# Fitting a two-helix minibinder to a VapC toxin

An aspartate in one of the target's loops draws side chains from both helices of the starting binder. Nearby lie more acidic residues and a stretch of helical surface rich in leucine, valine and alanine. The target is a *Brevundimonas* VapC family toxin from a type II toxin-antitoxin system, and the minibinder is 75 residues long.

Target sequence: MIAPLILDASFVAAYLLEETHTPFVVVTLDERSGTDFMSTSLLTWEVGNILRTRRRAGHLSSALSTTALEVFFALDIRCEPSLGETGISEIGGVADRHGLSVYDAGYLELAQRMEGELATLDRRLAVAAIAAGRPVRSPFS

Starting binder: SEEEEEEEEEEERRRRLARILAKIREAMKRFVNAVIEASSSSSSSPSEDDIKYLKYMLKLVEVIERRLEALLKKQ

In silico complex, binder last:
Amino acid sequence: MIAPLILDASFVAAYLLEETHTPFVVVTLDERSGTDFMSTSLLTWEVGNILRTRRRAGHLSSALSTTALEVFFALDIRCEPSLGETGISEIGGVADRHGLSVYDAGYLELAQRMEGELATLDRRLAVAAIAAGRPVRSPFS
Amino acid sequence: SEEEEEEEEEEERRRRLARILAKIREAMKRFVNAVIEASSSSSSSPSEDDIKYLKYMLKLVEVIERRLEALLKKQ
Repeated sequence: MIAPLILDASFVAAYLLEETHTPFVVVTLDERSGTDFMSTSLLTWEVGNILRTRRRAGHLSSALSTTALEVFFALDIRCEPSLGETGISEIGGVADRHGLSVYDAGYLELAQRMEGELATLDRRLAVAAIAAGRPVRSPFS
Repeated sequence: SEEEEEEEEEEERRRRLARILAKIREAMKRFVNAVIEASSSSSSSPSEDDIKYLKYMLKLVEVIERRLEALLKKQ
């Protein structure tokens, strides 16, 4: 009934860590608290990297970094793995059509395949999703 | 059967979410106690960055709890 919400790393990072667009992100996810959240398997790698970067910069203790991971798990995001040869070709095609990196194209391809709404703080990805006819949740749209 | 597998997956999801919520509640309790102890004594205290993040996390706890309640009520 309600379409799934596809979350990219930029949207999730602003939820986990206080940033400029965090109020928009928190309100969005709170209003959509019963919605199915989905992403690509790339998300877990990006979240791990973001938290490690904050720890090494001295801006996040190890204890609070562990808590941030529990907050991430509490979002209960279903991460779809790359599925076979066809999935790779589809993502490459999306990247070429929209001038996106392969990583960003993965989020858009998932939104197209799942008929979901794409939530992102990345302006280029938001513009591409709109051009592809997907509903977009972004402070820029 | 597919119906039994779906019910088992949903029960596993519920158990996982309950464990996550318990971990978050325990972690927040521990951090709140650390802040209280720092404000009542001159012993070592959390960093300014950690205090800022803790304040954000306390605000976010209510959002997290609403998410988990909504998911658990969906069965």

Every structure and outcome here is computed rather than measured. Each trial mutates the baseline, the best binder so far, and is compared with it.

## Trial 1: K23H/L71Y

K23H/L71Y is predicted to be very harmful. In the baseline, K23 on binder helix 1 rests against target E70, and L71 on helix 2 against target D76, the loop aspartate. The variant cannot be placed reliably, so contacts cannot show which new ring is responsible.

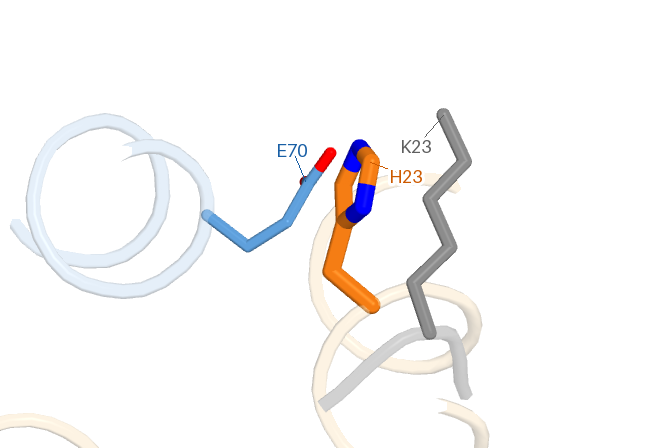
K23H near target E70, with the variant laid onto the earlier pose (old side chain gray, new one orange, target residues blue). Each close-up shows one of several predicted models, with close polar atoms joined by dashes; a bond that most other predictions lack is treated as absent in the text.

## Trial 2: P46M

P46M ranks higher and becomes the baseline. The proline, in the binder's connecting loop, has no consistent target contact, while methionine just grazes target L64. Extra hydrophobic reach or a more flexible loop may help, but so light a touch explains little.

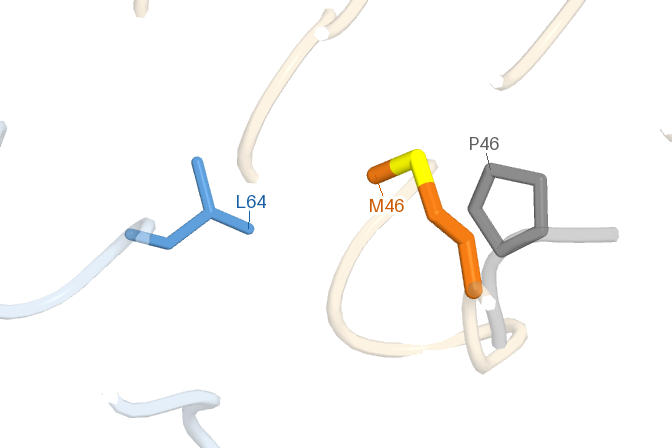
P46M beside target L64.

## Trial 3: I20K/R67E

I20K/R67E underperforms in silico and is dropped. Binder R67 hydrogen-bonds to the backbone of target S33, T35, L75 and D76. Glutamate cannot donate those bonds and lands near the like-charged target D30. On helix 1, lysine trades I20's packing on target E70, F73 and A74 for glancing contacts, and the pose shifts. Either mutation could be costly.

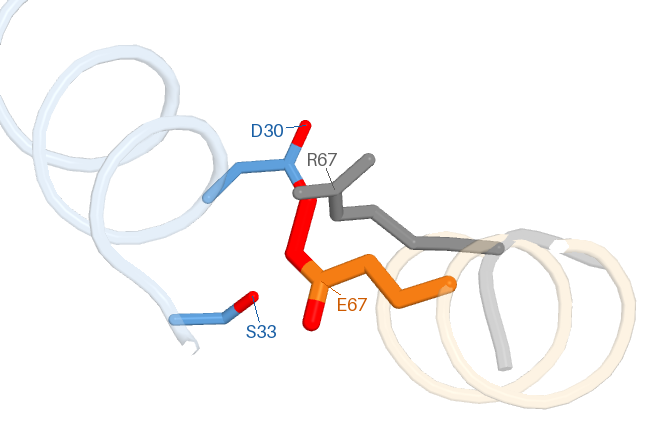
R67E with target D30 and S33, the old binder laid onto the new pose.

## Trial 4: L17Y/K74Q

L17Y/K74Q is computed to be unfavorable, so the baseline stays. The helix 1 tyrosine keeps leucine's packing on target D76 and adds a hydrogen bond to it. Near the binder's C-terminus, however, glutamine gives up K74's salt bridge to target D36 and its bond to the G34 backbone. Binder R13 also loses its salt bridge to D76, and these losses may outweigh the gain.

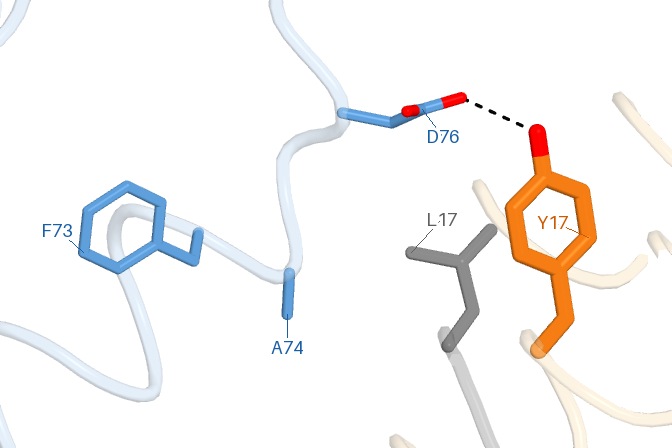
L17Y with target F73, A74 and D76.

## Trial 5: R13K

R13K is predicted to be harmless but no improvement, and is not kept. The shorter lysine loses arginine's salt bridge to target D76 and only brushes D36. Farther along helix 1, binder R30 pairs with target E70, which may compensate.

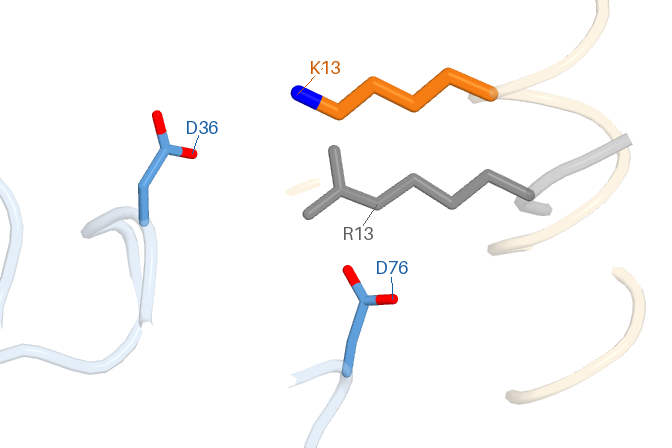
R13K with target D36 and D76.

## Trial 6: A27M/D50E/I64L

A27M/D50E/I64L outperforms the baseline in silico and replaces it. Binder position 27 moves its contact from target T67 to E70, and position 64 from V71 to A74. At the start of helix 2, glutamate loses D50's hydrogen bonds to target S61 but still rests on target L64. Binder I24 also reaches A74, so a better hydrophobic fit there is plausible, though no single mutation can take the credit.

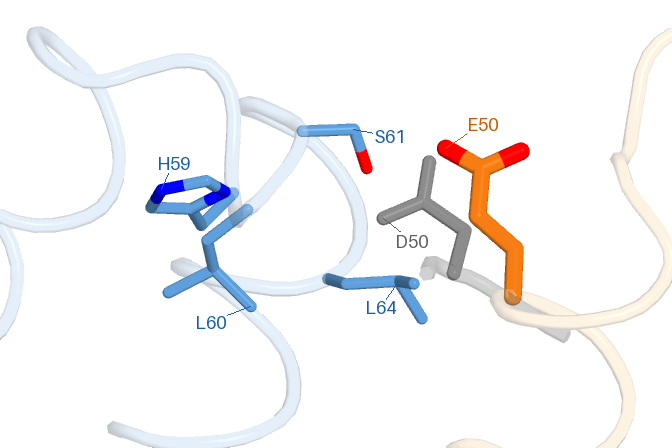
D50E with target H59, L60, S61 and L64.

## Trial 7: V61Y

V61Y ranks far lower and is discarded. The helix 2 valine only skims target V71, whereas tyrosine presses on both T67 and V71. Meanwhile, binder I24 leaves target A74 and I20 leaves D76. The large ring probably crowds the interface and disturbs the seating of helix 1.

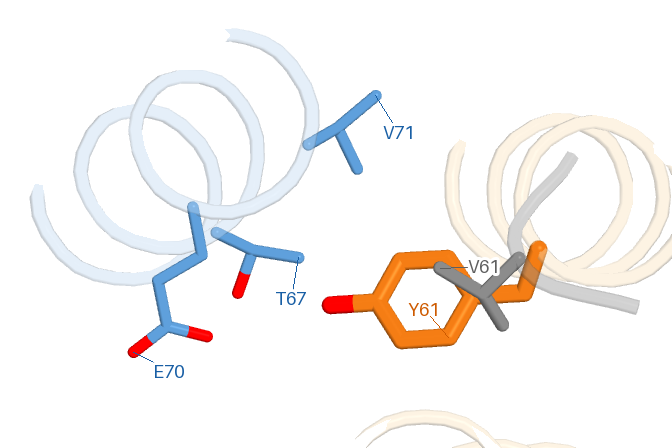
V61Y with target T67, E70 and V71.

## Trial 8: M27S/Y53F/M57I

M27S/Y53F/M57I is predicted to destabilize the complex severely, leaving the baseline in place. Serine swaps packing on target E70 for a hydrogen bond. On helix 2, phenylalanine still sits among target L17, L60 and L64, but lacks the hydroxyl that bonds Y53 to the L16 backbone. Isoleucine also misses target L16, which M57 reaches. Losing both links to L16 may be the main cost.

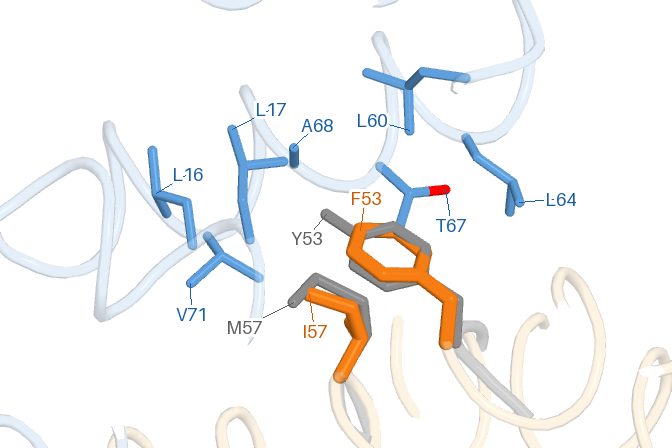
Y53F and M57I with target L16, L17, L60, L64, T67 and V71.

## Trial 9: F31H/L64Q

F31H/L64Q is computed to be strongly unfavorable and is set aside. Histidine keeps F31's contact with target T67, while glutamine at binder position 64 moves from target A74 to L75. Binder R67 loses its bond to the target T35 backbone. Both mutations bring polar groups to a largely hydrophobic surface, where shedding water is probably poorly repaid.

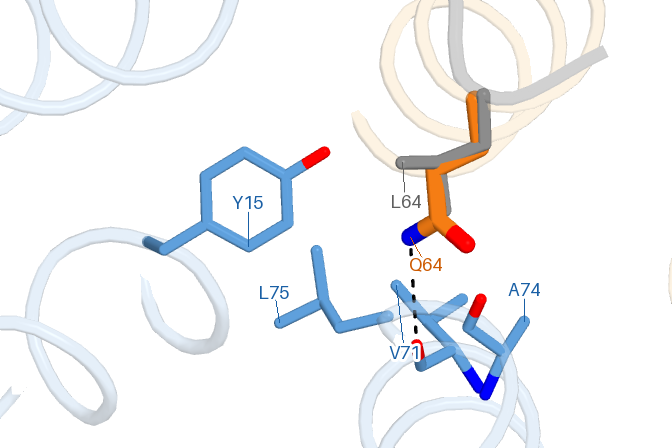
L64Q with target Y15, V71, A74 and L75.

## Trial 10: R13H/F31M

R13H/F31M ranks lower and is not adopted. Histidine loses the faint contact that R13 now has with target D36. Methionine hardly reaches target T67, where the phenylalanine ring lies. Binder M57 and L60 also slip off target L16 and V71, respectively, suggesting a looser fit.

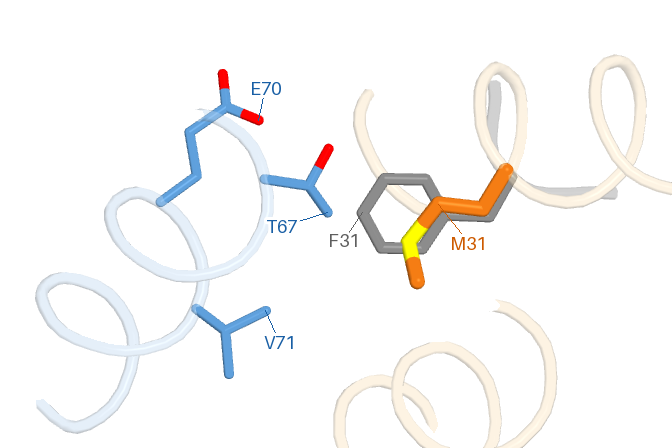
F31M with target T67, E70 and V71.

## Trial 11: R67V

R67V is predicted to be highly harmful and is dropped. The helix 2 arginine lies against target S33 and F37 and bonds to the S33, T35 and L75 backbone. Valine has neither the reach nor the donors, and no dependable pose emerges. With nothing else mutated, this suggests that R67 anchors the binder.

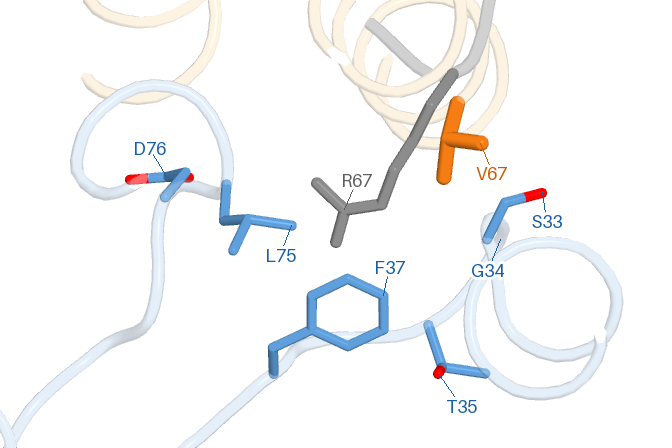
R67V with target S33, T35, F37 and L75, the variant laid onto the earlier pose.

## Trial 12: R16M/Y53K/Y56F

R16M/Y53K/Y56F underperforms badly in silico, and the baseline holds. Methionine removes binder R16's like-charge encounter with target R78, but also its salt bridge to D76. Of Y53's leucine contacts, lysine keeps only target L64, and the bond to the L16 backbone goes. Phenylalanine stays on target E18 and T22 without Y56's bond to the Y15 backbone. Each mutation removes a polar link, so the cost may be shared.

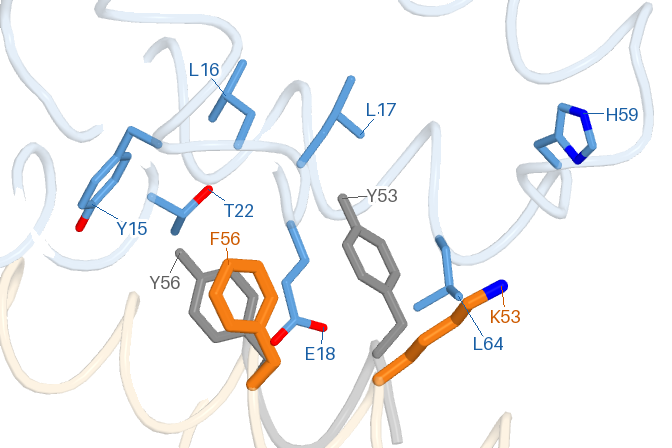
Y56F and Y53K with target Y15, L16, L17, E18, T22 and L64.

## Trial 13: M57T

M57T is predicted to destabilize the complex and is not kept. Threonine still meets target T67 and V71 but falls short of L16, as isoleucine does in trial 8. This helix 2 position seems to benefit from methionine's long, flexible, nonpolar chain.

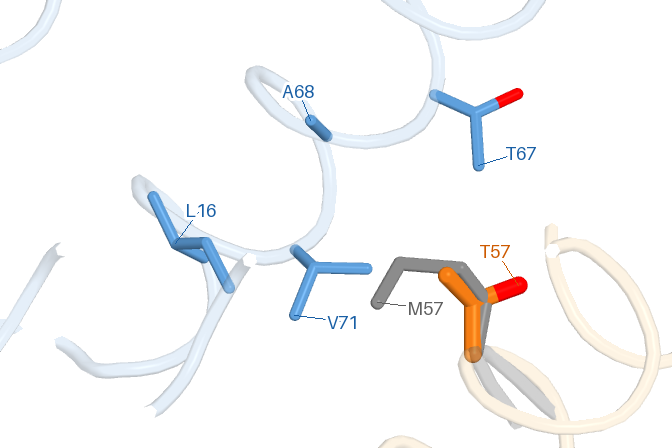
M57T with target L16, T67, A68 and V71.

## Trial 14: R13K/K74Q

R13K/K74Q is computed to be favorable and becomes the baseline. Lysine turns R13's faint contact with target D36 into a salt bridge, while glutamine gives up K74's bond to the target G34 backbone and merely grazes that residue.

Neither mutation brings a gain in its earlier trial, but the context differs. Here K74 has already lost its salt bridge to D36, so replacing it may cost less, and K13 takes up that partner.

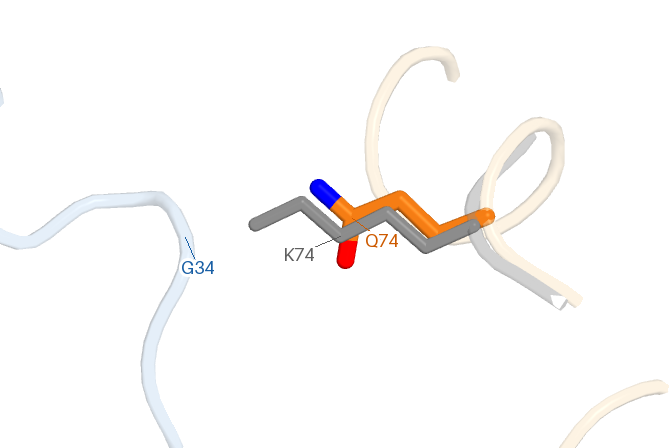
K74Q beside target G34.

## Trial 15: M27K/Y53V/Y56I

M27K/Y53V/Y56I ranks lower and is discarded. Lysine replaces packing on target E70 with a salt bridge, but the tyrosines' bonds to the target Y15 and L16 backbone vanish. The pose shifts, putting valine on target L64 and T67 and isoleucine on L16, A68 and V71. The smaller side chains probably cannot hold helix 2 in its former position.

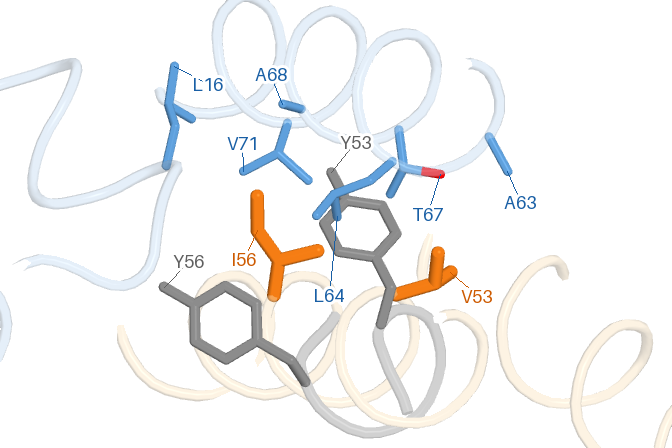
Y56I and Y53V with target L16, L64, T67, A68 and V71, the old binder laid onto the new pose.

## Trial 16: I24Y/Y53F

I24Y/Y53F is predicted to be very harmful and is not adopted. On helix 1, tyrosine retains I24's packing on target A74 and adds a bond to its backbone, though binder I20 loses hold of that alanine. Phenylalanine keeps Y53's leucine contacts but again forfeits the bond to target L16. The missing hydroxyl, the added bulk or both could be responsible.

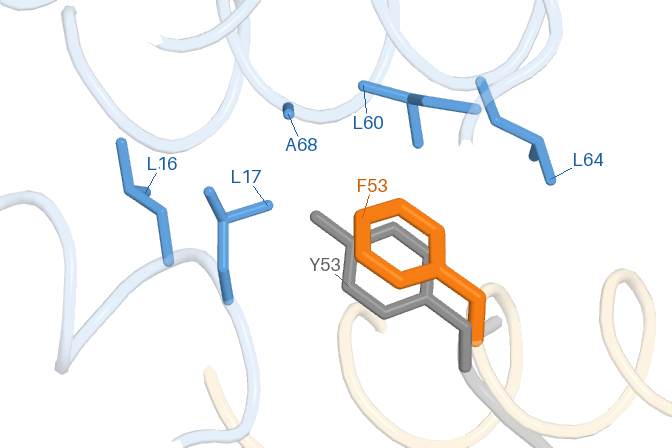
Y53F with target L16, L17, L60, L64 and A68.

## Trial 17: M28E/K59S

M28E/K59S ranks about level with the baseline, which stays. Neither binder position, one on each helix, makes lasting contact with the target before or after, which likely explains the indifference.

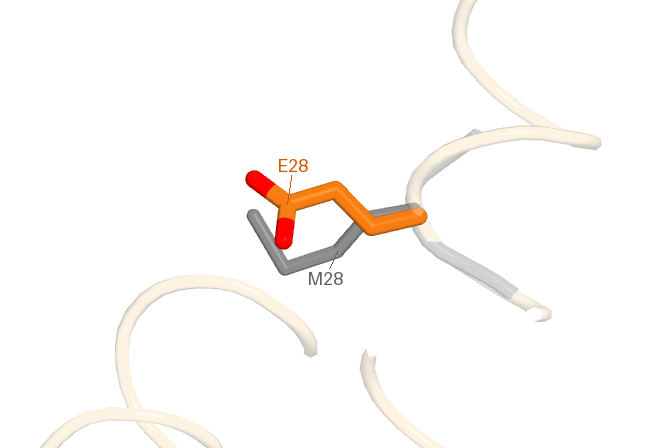
M28E, with no target residue close enough to be drawn.

## What this target wants

The best design comes from trial 14 and carries R13K/A27M/P46M/D50E/I64L/K74Q. It ranks far above the start, and its interface is confidently predicted.

Final binder: SEEEEEEEEEEEKRRRLARILAKIREMMKRFVNAVIEASSSSSSSMSEDEIKYLKYMLKLVEVLERRLEALLKQQ

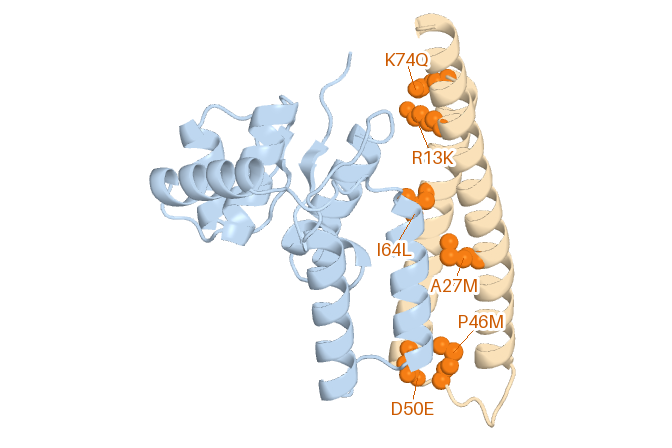
The final complex, with the target pale blue, the binder pale orange and side chains that differ from the start as orange spheres.

On binder helix 2, the predictions favor arginine at 67 to bond with the target backbone at S33, T35 and L75. They also favor tyrosines at 53 and 56, which combine ring packing with bonds to the target L16 and Y15 backbone. Every variant replacing Y53 ranks lower, although each carries other mutations.

Between these polar anchors, the preferred side chains are nonpolar and well fitted: binder M57 reaches target L16, T67 and V71, while binder I20, I24 and L64 gather on target A74. The best design also has binder F31 on target T67 and L60 on Y15 and V71. Its positive charges meet the target's acids, with K13 on D36, R16 on D76, and K23 and R30 on E70. Methionine is favored at binder position 46, for unclear reasons.

The predictions argue against replacing binder R67, shortening M57 or putting a bulky ring at 61. Less directly, they discourage removing the tyrosine hydroxyls or making positions 20, 31 and 64 polar.